Nanobody variants against an Alphaproteobacteria response regulator

Target, a response regulator from Alphaproteobacteria (possibly a single domain of it): MAKILLVEDDPRIASFVTRGLKAEGHMLDIAGNGQTAMAMMRKADYPLVILDRMLPDFDGVTVCRQMRSENITARVLMLTARDA

Starting nanobody (VHH), numbered sequentially along the chain: QVQLVESGGGLVQAGDSLTLSCAASGRTFSLYTMGWFRQHPGKEREFVASIAWVGEETYYADSVKGRFTISRDDVKNMVYLQMNSLKPEDTAVYYCAASRSYPSRPSAEFFDYWGQGTQVTVSS

This is the structural model for those sequences.
Amino acid sequence: MAKILLVEDDPRIASFVTRGLKAEGHMLDIAGNGQTAMAMMRKADYPLVILDRMLPDFDGVTVCRQMRSENITARVLMLTARDA
Amino acid sequence: QVQLVESGGGLVQAGDSLTLSCAASGRTFSLYTMGWFRQHPGKEREFVASIAWVGEETYYADSVKGRFTISRDDVKNMVYLQMNSLKPEDTAVYYCAASRSYPSRPSAEFFDYWGQGTQVTVSS
């Protein structure tokens, strides 16, 4: 069974994204920081990871590089909604 | 920072019911996944139940499913574990835990904050 991983530390943003994706029939796990996201990806296969650039412990790009170095093949959708 | 205090443990007979409570401090309690873990003597902590902050989805260990119910009261900042049909193998120290993450396969490593534990003893 495949599940989407959302990596997002802001619980209001996480709730909004989760409700939208559940309305489309998707199931999600949520990681509140990059370190937890990596731990979850090591224990489960996620076909899609939705990844915020701004995490409390890492830049989201750092998480993506770590995924590659560990041969984690999930597709990554980067959330980049930043104030300019 | 979240501080967690468990209560409601004690000695009961097999087949009895018991409710554990966990008081959480902090204005953002409603933004945490809450969970119960237990530790049998000489064993590692094991997952019992969790309840998400999003949609209040619940997960249970197979060993307690159908007997235990987790719930939360975000107004009172309380988490409850209703334990029915207790068995001697439910004897353990029960811990309340909190996480900003929502794993569908909960384990202790995904929880950031822990209470001191409350002893539950079920005699035959």

All structures and binding effects here are computed predictions, and none of these binders has been made or tested.

Variant 1. The replacement E57V, in the binder's CDR2, is predicted to impair binding. It exchanges a negatively charged side chain for a small, branched hydrophobic one. Neither the starting nanobody nor the variant can be placed reliably on the target, so the loss cannot be traced to a particular contact. The starting design remains the parent sequence, meaning the best so far and the one on which the next variant is built.

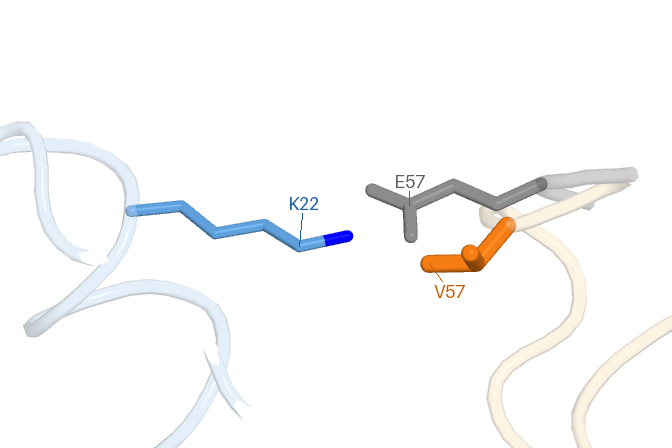
The binder's E57V site with target K22, showing the old side chain in gray, the new one in orange and target residues in blue. Each close-up shows one of several predicted models, with close polar atoms joined by dashes; the description keeps to bonds found in a majority of the models.

Variant 2. With F110Y in CDR3, predicted binding is essentially unchanged. Tyrosine keeps the aromatic ring and adds a hydroxyl group. The placement on the target is still uncertain, which leaves no basis for saying what the hydroxyl meets, and the parent sequence keeps F110.

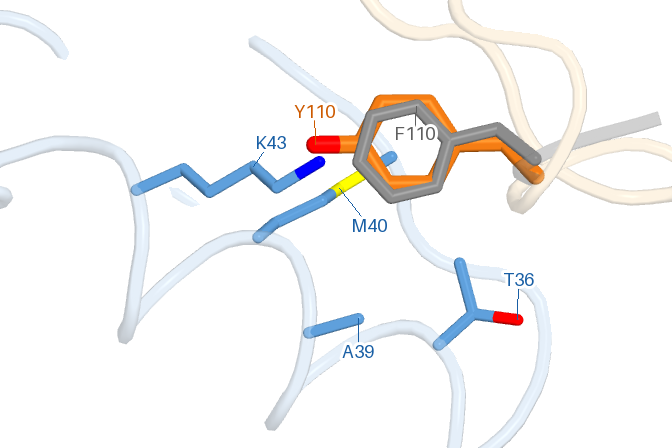
F110Y on the binder, with target T36, A39, M40 and K43.

Variant 3. S104T, also in CDR3, is computed to be unfavorable. Threonine retains the hydroxyl of serine but adds a methyl group close to the backbone. The position may have little room for extra bulk, although that is a guess while neither sequence has a dependable binding mode. S104 stays.

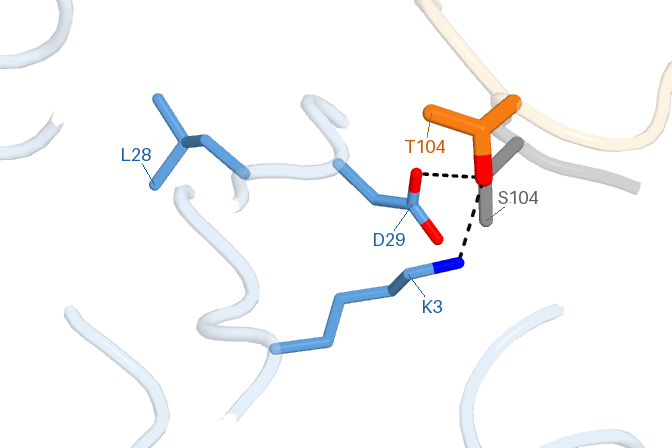
S104T on the binder, with target K3, L28 and D29.

Variant 4. Combining Y102F and S104L in CDR3 gives a predicted loss. Each replacement removes a hydroxyl, making the loop more hydrophobic and leaving it fewer groups for hydrogen bonding. The complex remains poorly defined, and the two effects cannot be separated. Neither replacement is kept.

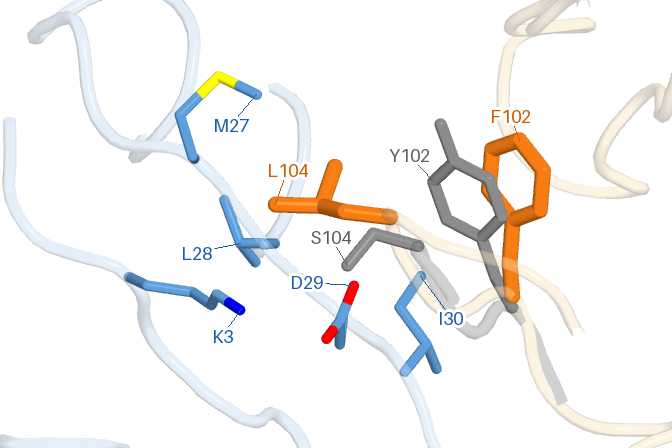
Y102F and S104L on the binder, with target K3, M27, L28, D29 and I30.

Variant 5. The CDR2 pair W53F and G55D is predicted to improve binding. For the first time, the nanobody has a well-defined position on the target. Its F53 rests against target P11 and A14, both in a helix, and against I30 in a neighboring strand, while its D55 forms a salt bridge with target R19. A phenyl ring suits this nonpolar patch, and aspartate supplies a charge that glycine lacks. Either or both could account for the gain. This variant becomes the parent sequence.

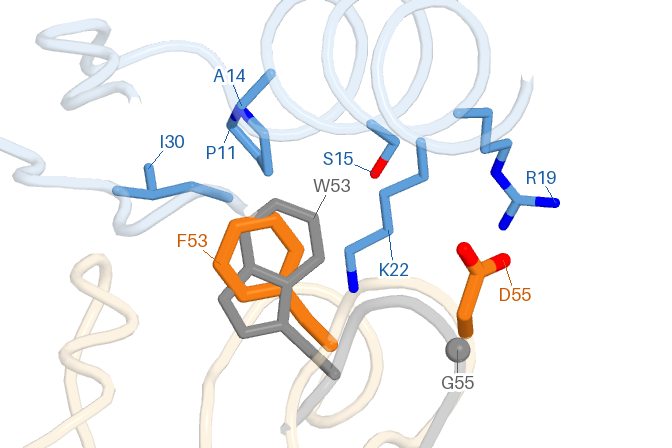
W53F and G55D on the binder, with target P11, A14, S15, R19, K22 and I30.

Variant 6. F53Y in CDR2, together with S101N in CDR3, is about level with the parent sequence by the score. Binder Y53 still touches target P11 but no longer reaches A14 or I30, and the salt bridge from binder D55 to target R19 disappears. Binder N101 preserves the hydrogen bond that serine makes to the backbone of target G32, and adds contact with target T36 and M40. The gains in one loop may offset the losses in the other. The parent sequence is unchanged.

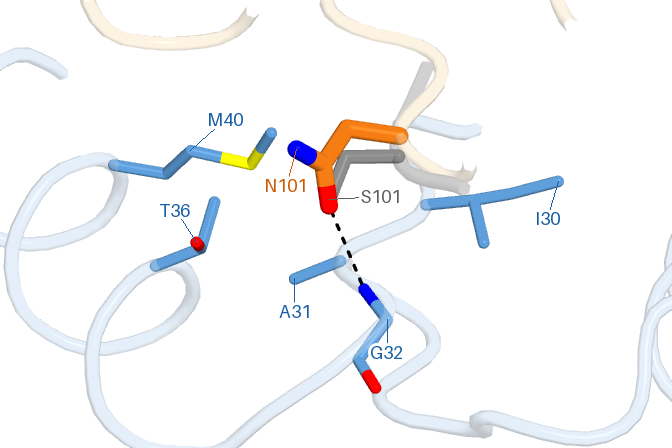
The binder's S101N site, with target I30, A31, G32, T36 and M40.

Variant 7. T33N, in CDR1, brings a large predicted gain. The contacts do not explain it, since neither threonine nor asparagine at this binder position touches the target consistently. Elsewhere, binder F53 even loses its contact with target A14, and binder D55 its salt bridge with target R19. In the new model F53 lies against target P11 and S15, and D55 pairs with target K22. Asparagine may act indirectly, by influencing how the binding loops sit. N33 is carried forward in the new parent sequence.

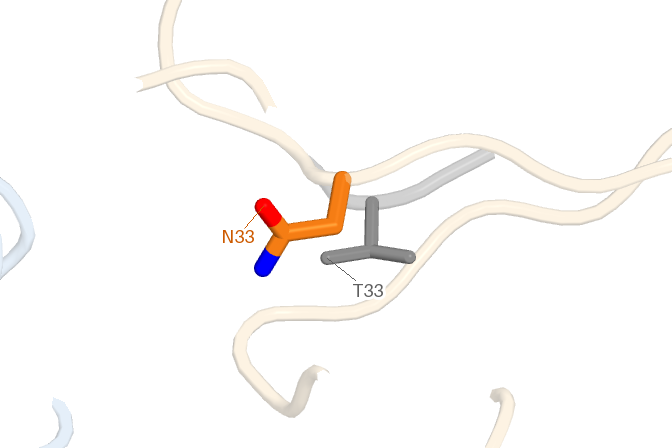
T33N on the binder, with no target residue near enough to be drawn.

Variant 8. A nanobody carrying S104L and F110L in CDR3 is predicted to bind far more weakly. In the parent sequence, S104 hydrogen bonds to target K3 and D29, with a further bond to D29 from its backbone, and F110 lies on target A39 and M40 in a helix. The variant has no reliable placement at all. Leucine at 104 cannot make side-chain hydrogen bonds, and at 110 it offers less surface than a phenyl ring. Both are plausible costs, and both replacements are dropped.

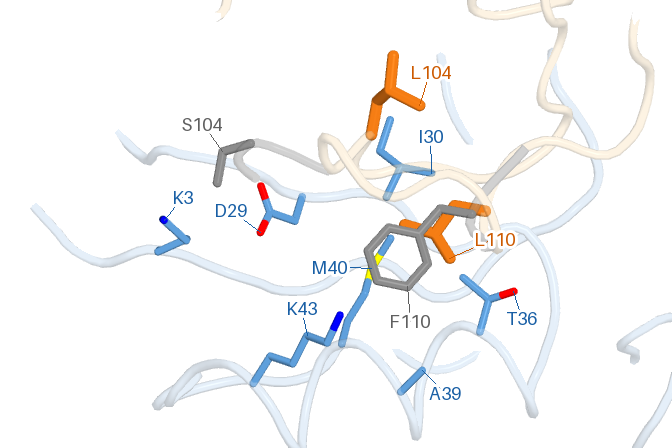
S104L and F110L on the binder, overlaid on the parent's pose, with target K3, D29, I30, T36, A39, M40 and K43.

Variant 9. L31M in CDR1 with Y102N in CDR3 is inferior by the score. The contact partners stay the same: binder M31 touches target P11 as leucine does, and binder N102 keeps both the contact with target I30 and the backbone-to-backbone hydrogen bond to it. The cause is therefore unclear. A small polar amide may cover an isoleucine less well than an aromatic ring does, or the more flexible methionine may carry a cost. The parent sequence retains L31 and Y102.

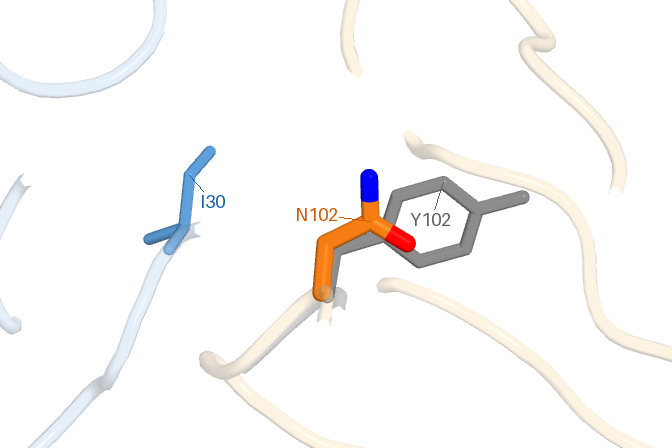
The binder's Y102N site, with target I30.

Variant 10. D55L in CDR2 and S104L in CDR3 are computed to be strongly unfavorable together. The parent sequence uses D55 for a salt bridge with target K22, and S104 for hydrogen bonds with target K3 and D29. With leucine at both positions, the model no longer settles on a binding mode. The likely reason is that nonpolar side chains now stand where charged target groups need polar partners, though the share of each replacement is unknown. Neither is adopted.

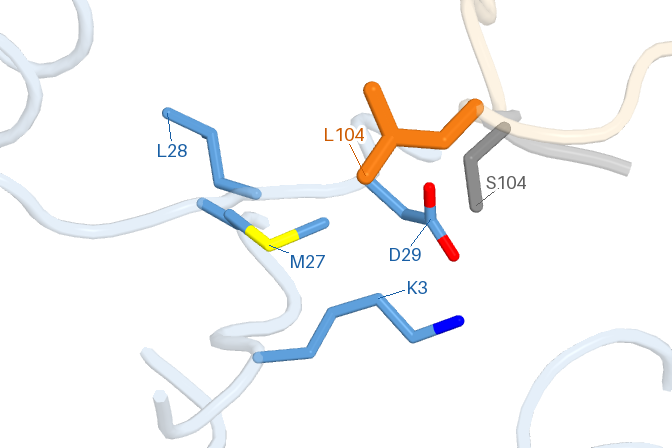
The binder's S104L site, with target K3, M27, L28 and D29.

Variant 11. F53Y in CDR2 and S101M in CDR3 are predicted to impair binding severely. Before the change, binder F53 contacts target P11 and S15, while binder S101 sits against target A31 and hydrogen bonds to the backbone of G32. Afterward the nanobody cannot be positioned with confidence. Methionine is longer than serine and lacks the polar group that both serine and asparagine offer here. That makes it a reasonable suspect, but the near-neutral result with F53Y in variant 6 comes from a different parent sequence and does not clear tyrosine. The pair is discarded.

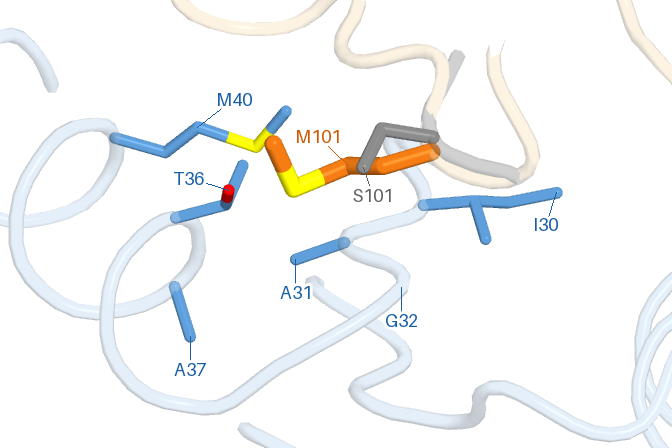
The binder's S101M site, overlaid on the parent's pose, with target I30, A31, G32, T36, A37 and M40.

Variant 12. F53W, which restores the starting residue in CDR2, combines with Y102S in CDR3 for a large predicted loss. Binder W53 contacts target P11 and A14 instead of P11 and S15, and the adjacent binder V54 loses touch with target S15. Binder S102 keeps the backbone hydrogen bond and the contact with target I30. The bulkier tryptophan may displace CDR2, and serine probably covers much less of I30 than tyrosine does. The parent sequence keeps F53 and Y102.

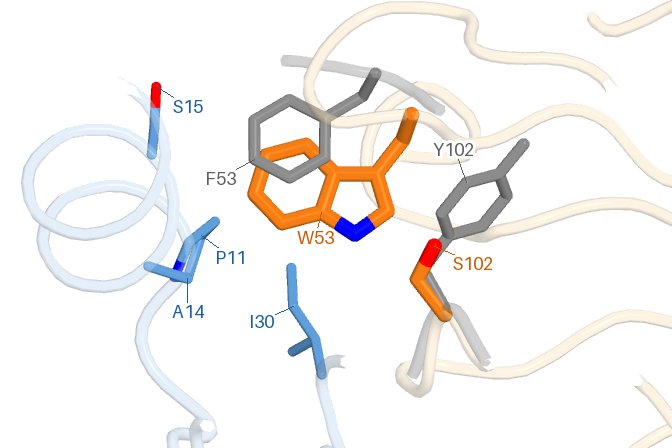
F53W and Y102S on the binder, with target P11, A14, S15 and I30.

Variant 13. With L31K in CDR1 and R100D in CDR3, the nanobody is far inferior by the score. Both original residues lie against target P11, and the variant lacks a trustworthy placement. Proline presents a nonpolar ring, which leucine and the long aliphatic stem of arginine can cover. Lysine brings a new charge to that surface, while aspartate shortens position 100 and reverses its charge near the acidic target D9. Either change could be responsible, and neither is kept.

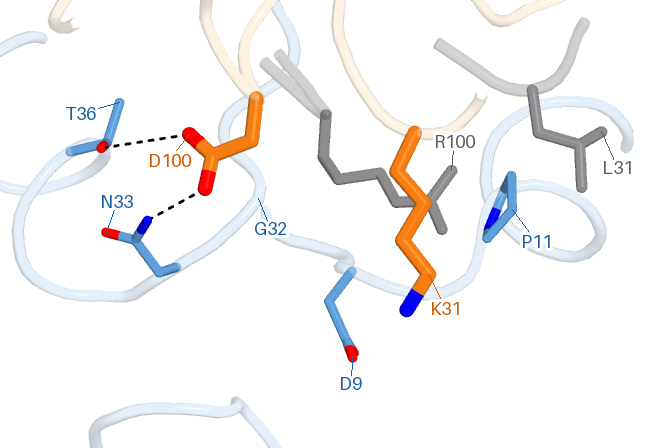
L31K and R100D on the binder, with target D9, P11, G32, N33 and T36.

Variant 14. The CDR3 replacements R100Y and F110I are predicted to weaken binding greatly. The parent sequence has R100 against target P11 and F110 against target A39 and M40, whereas the variant's position is unresolved. Tyrosine lacks the flexibility and charge of arginine, and isoleucine, like leucine in variant 8, lacks the flat aromatic face of phenylalanine. The result is consistent with a need for particular shapes at these sites, but it isolates neither replacement. The parent sequence stands.

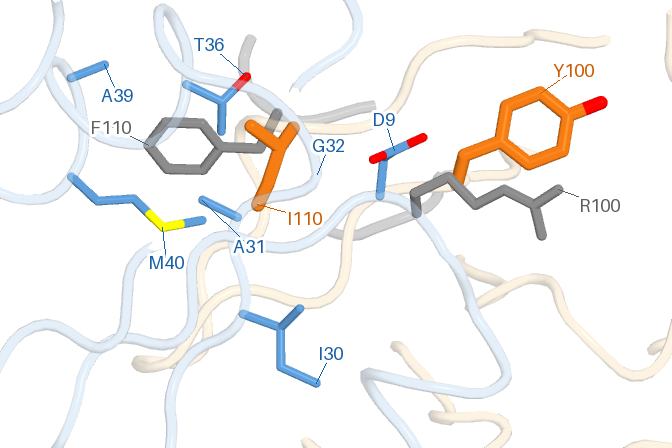
R100Y and F110I on the binder, overlaid on the parent's pose, with target D9, I30, A31, G32, T36, A39 and M40.

Variant 15. A52S and V54I, both in CDR2, yield a nanobody predicted to bind more tightly. Binder V54 touches target S15 and T18. I54 keeps both contacts, extends along the helix to target R19, and forms a hydrogen bond to R19 through its own backbone. Position 52 has no lasting contact with the target as either alanine or serine. The extra carbon of isoleucine offers the more visible explanation, although serine could contribute by shaping the loop. Both replacements enter the parent sequence.

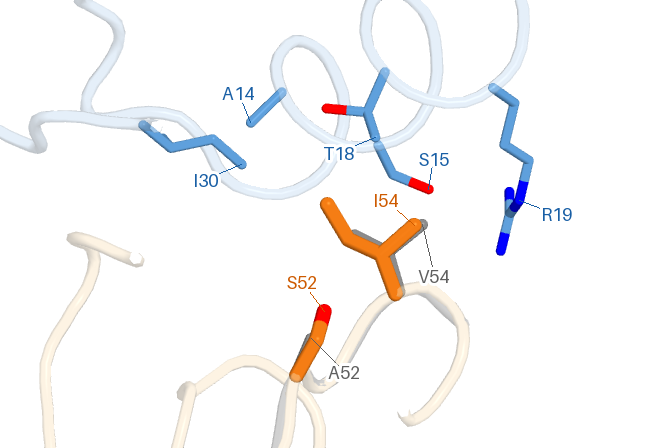
A52S and V54I on the binder, with target A14, S15, T18, R19 and I30.

Variant 16. Y102D alone, in CDR3, is computed to be highly unfavorable. Binder Y102 lies against target I30 and pairs with it backbone to backbone, but with aspartate the complex is no longer well defined. The neutral asparagine and serine of variants 9 and 12 preserve that pairing, so losing the ring need not abolish it. A negative charge beside a hydrophobic residue probably adds a further penalty. Y102 is retained.

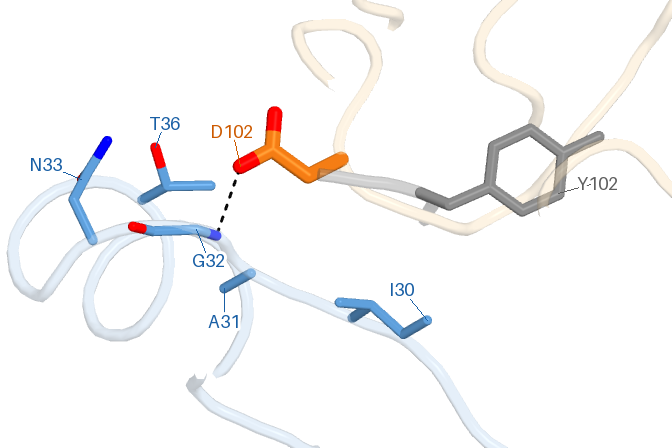
Y102D on the binder, with target I30, A31, G32, N33 and T36.

The best design overall is variant 15, which carries T33N, A52S, W53F, V54I and G55D. It is predicted to bind far more tightly than the starting nanobody, and its modelled interface is well defined.

Final sequence: QVQLVESGGGLVQAGDSLTLSCAASGRTFSLYNMGWFRQHPGKEREFVASISFIDEETYYADSVKGRFTISRDDVKNMVYLQMNSLKPEDTAVYYCAASRSYPSRPSAEFFDYWGQGTQVTVSS

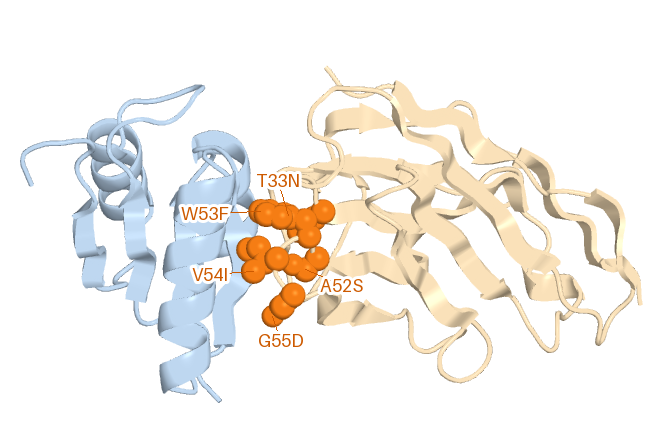
The whole final complex, with the target in pale blue, the binder in pale orange and the side chains that differ from the start as orange spheres.

The predictions favor a binder that covers the target's nonpolar patches and gives the surrounding charges polar partners. Binder L31, F53 and R100 gather around target P11, and I54 follows the same helix across S15, T18 and R19. Binder D55 and E57 both form salt bridges with target K22, which argues for acidic side chains at these positions. Away from direct contact, asparagine at binder position 33 has strong support, while serine at 52 is supported only together with I54.

In CDR3, the models favor a small polar residue at 101 for the backbone of target G32, tyrosine at 102 against target I30, and serine at 104 for target K3 and D29. Binder P103 touches target M40, the aromatic F110 covers target T36, A39 and M40, and the acidic E109 pairs with target K43.

The clearest replacement to avoid is aspartate at binder position 102. The predictions also disfavor nonpolar side chains at 55, 57, 101 and 104, threonine at 104, small polar residues at 102, aliphatic residues at 110, tryptophan at 53, and departures from L31 and R100. Most of these cautions come from paired replacements, and those from the earliest variants lack a reliable structure, so they are less certain for any single position.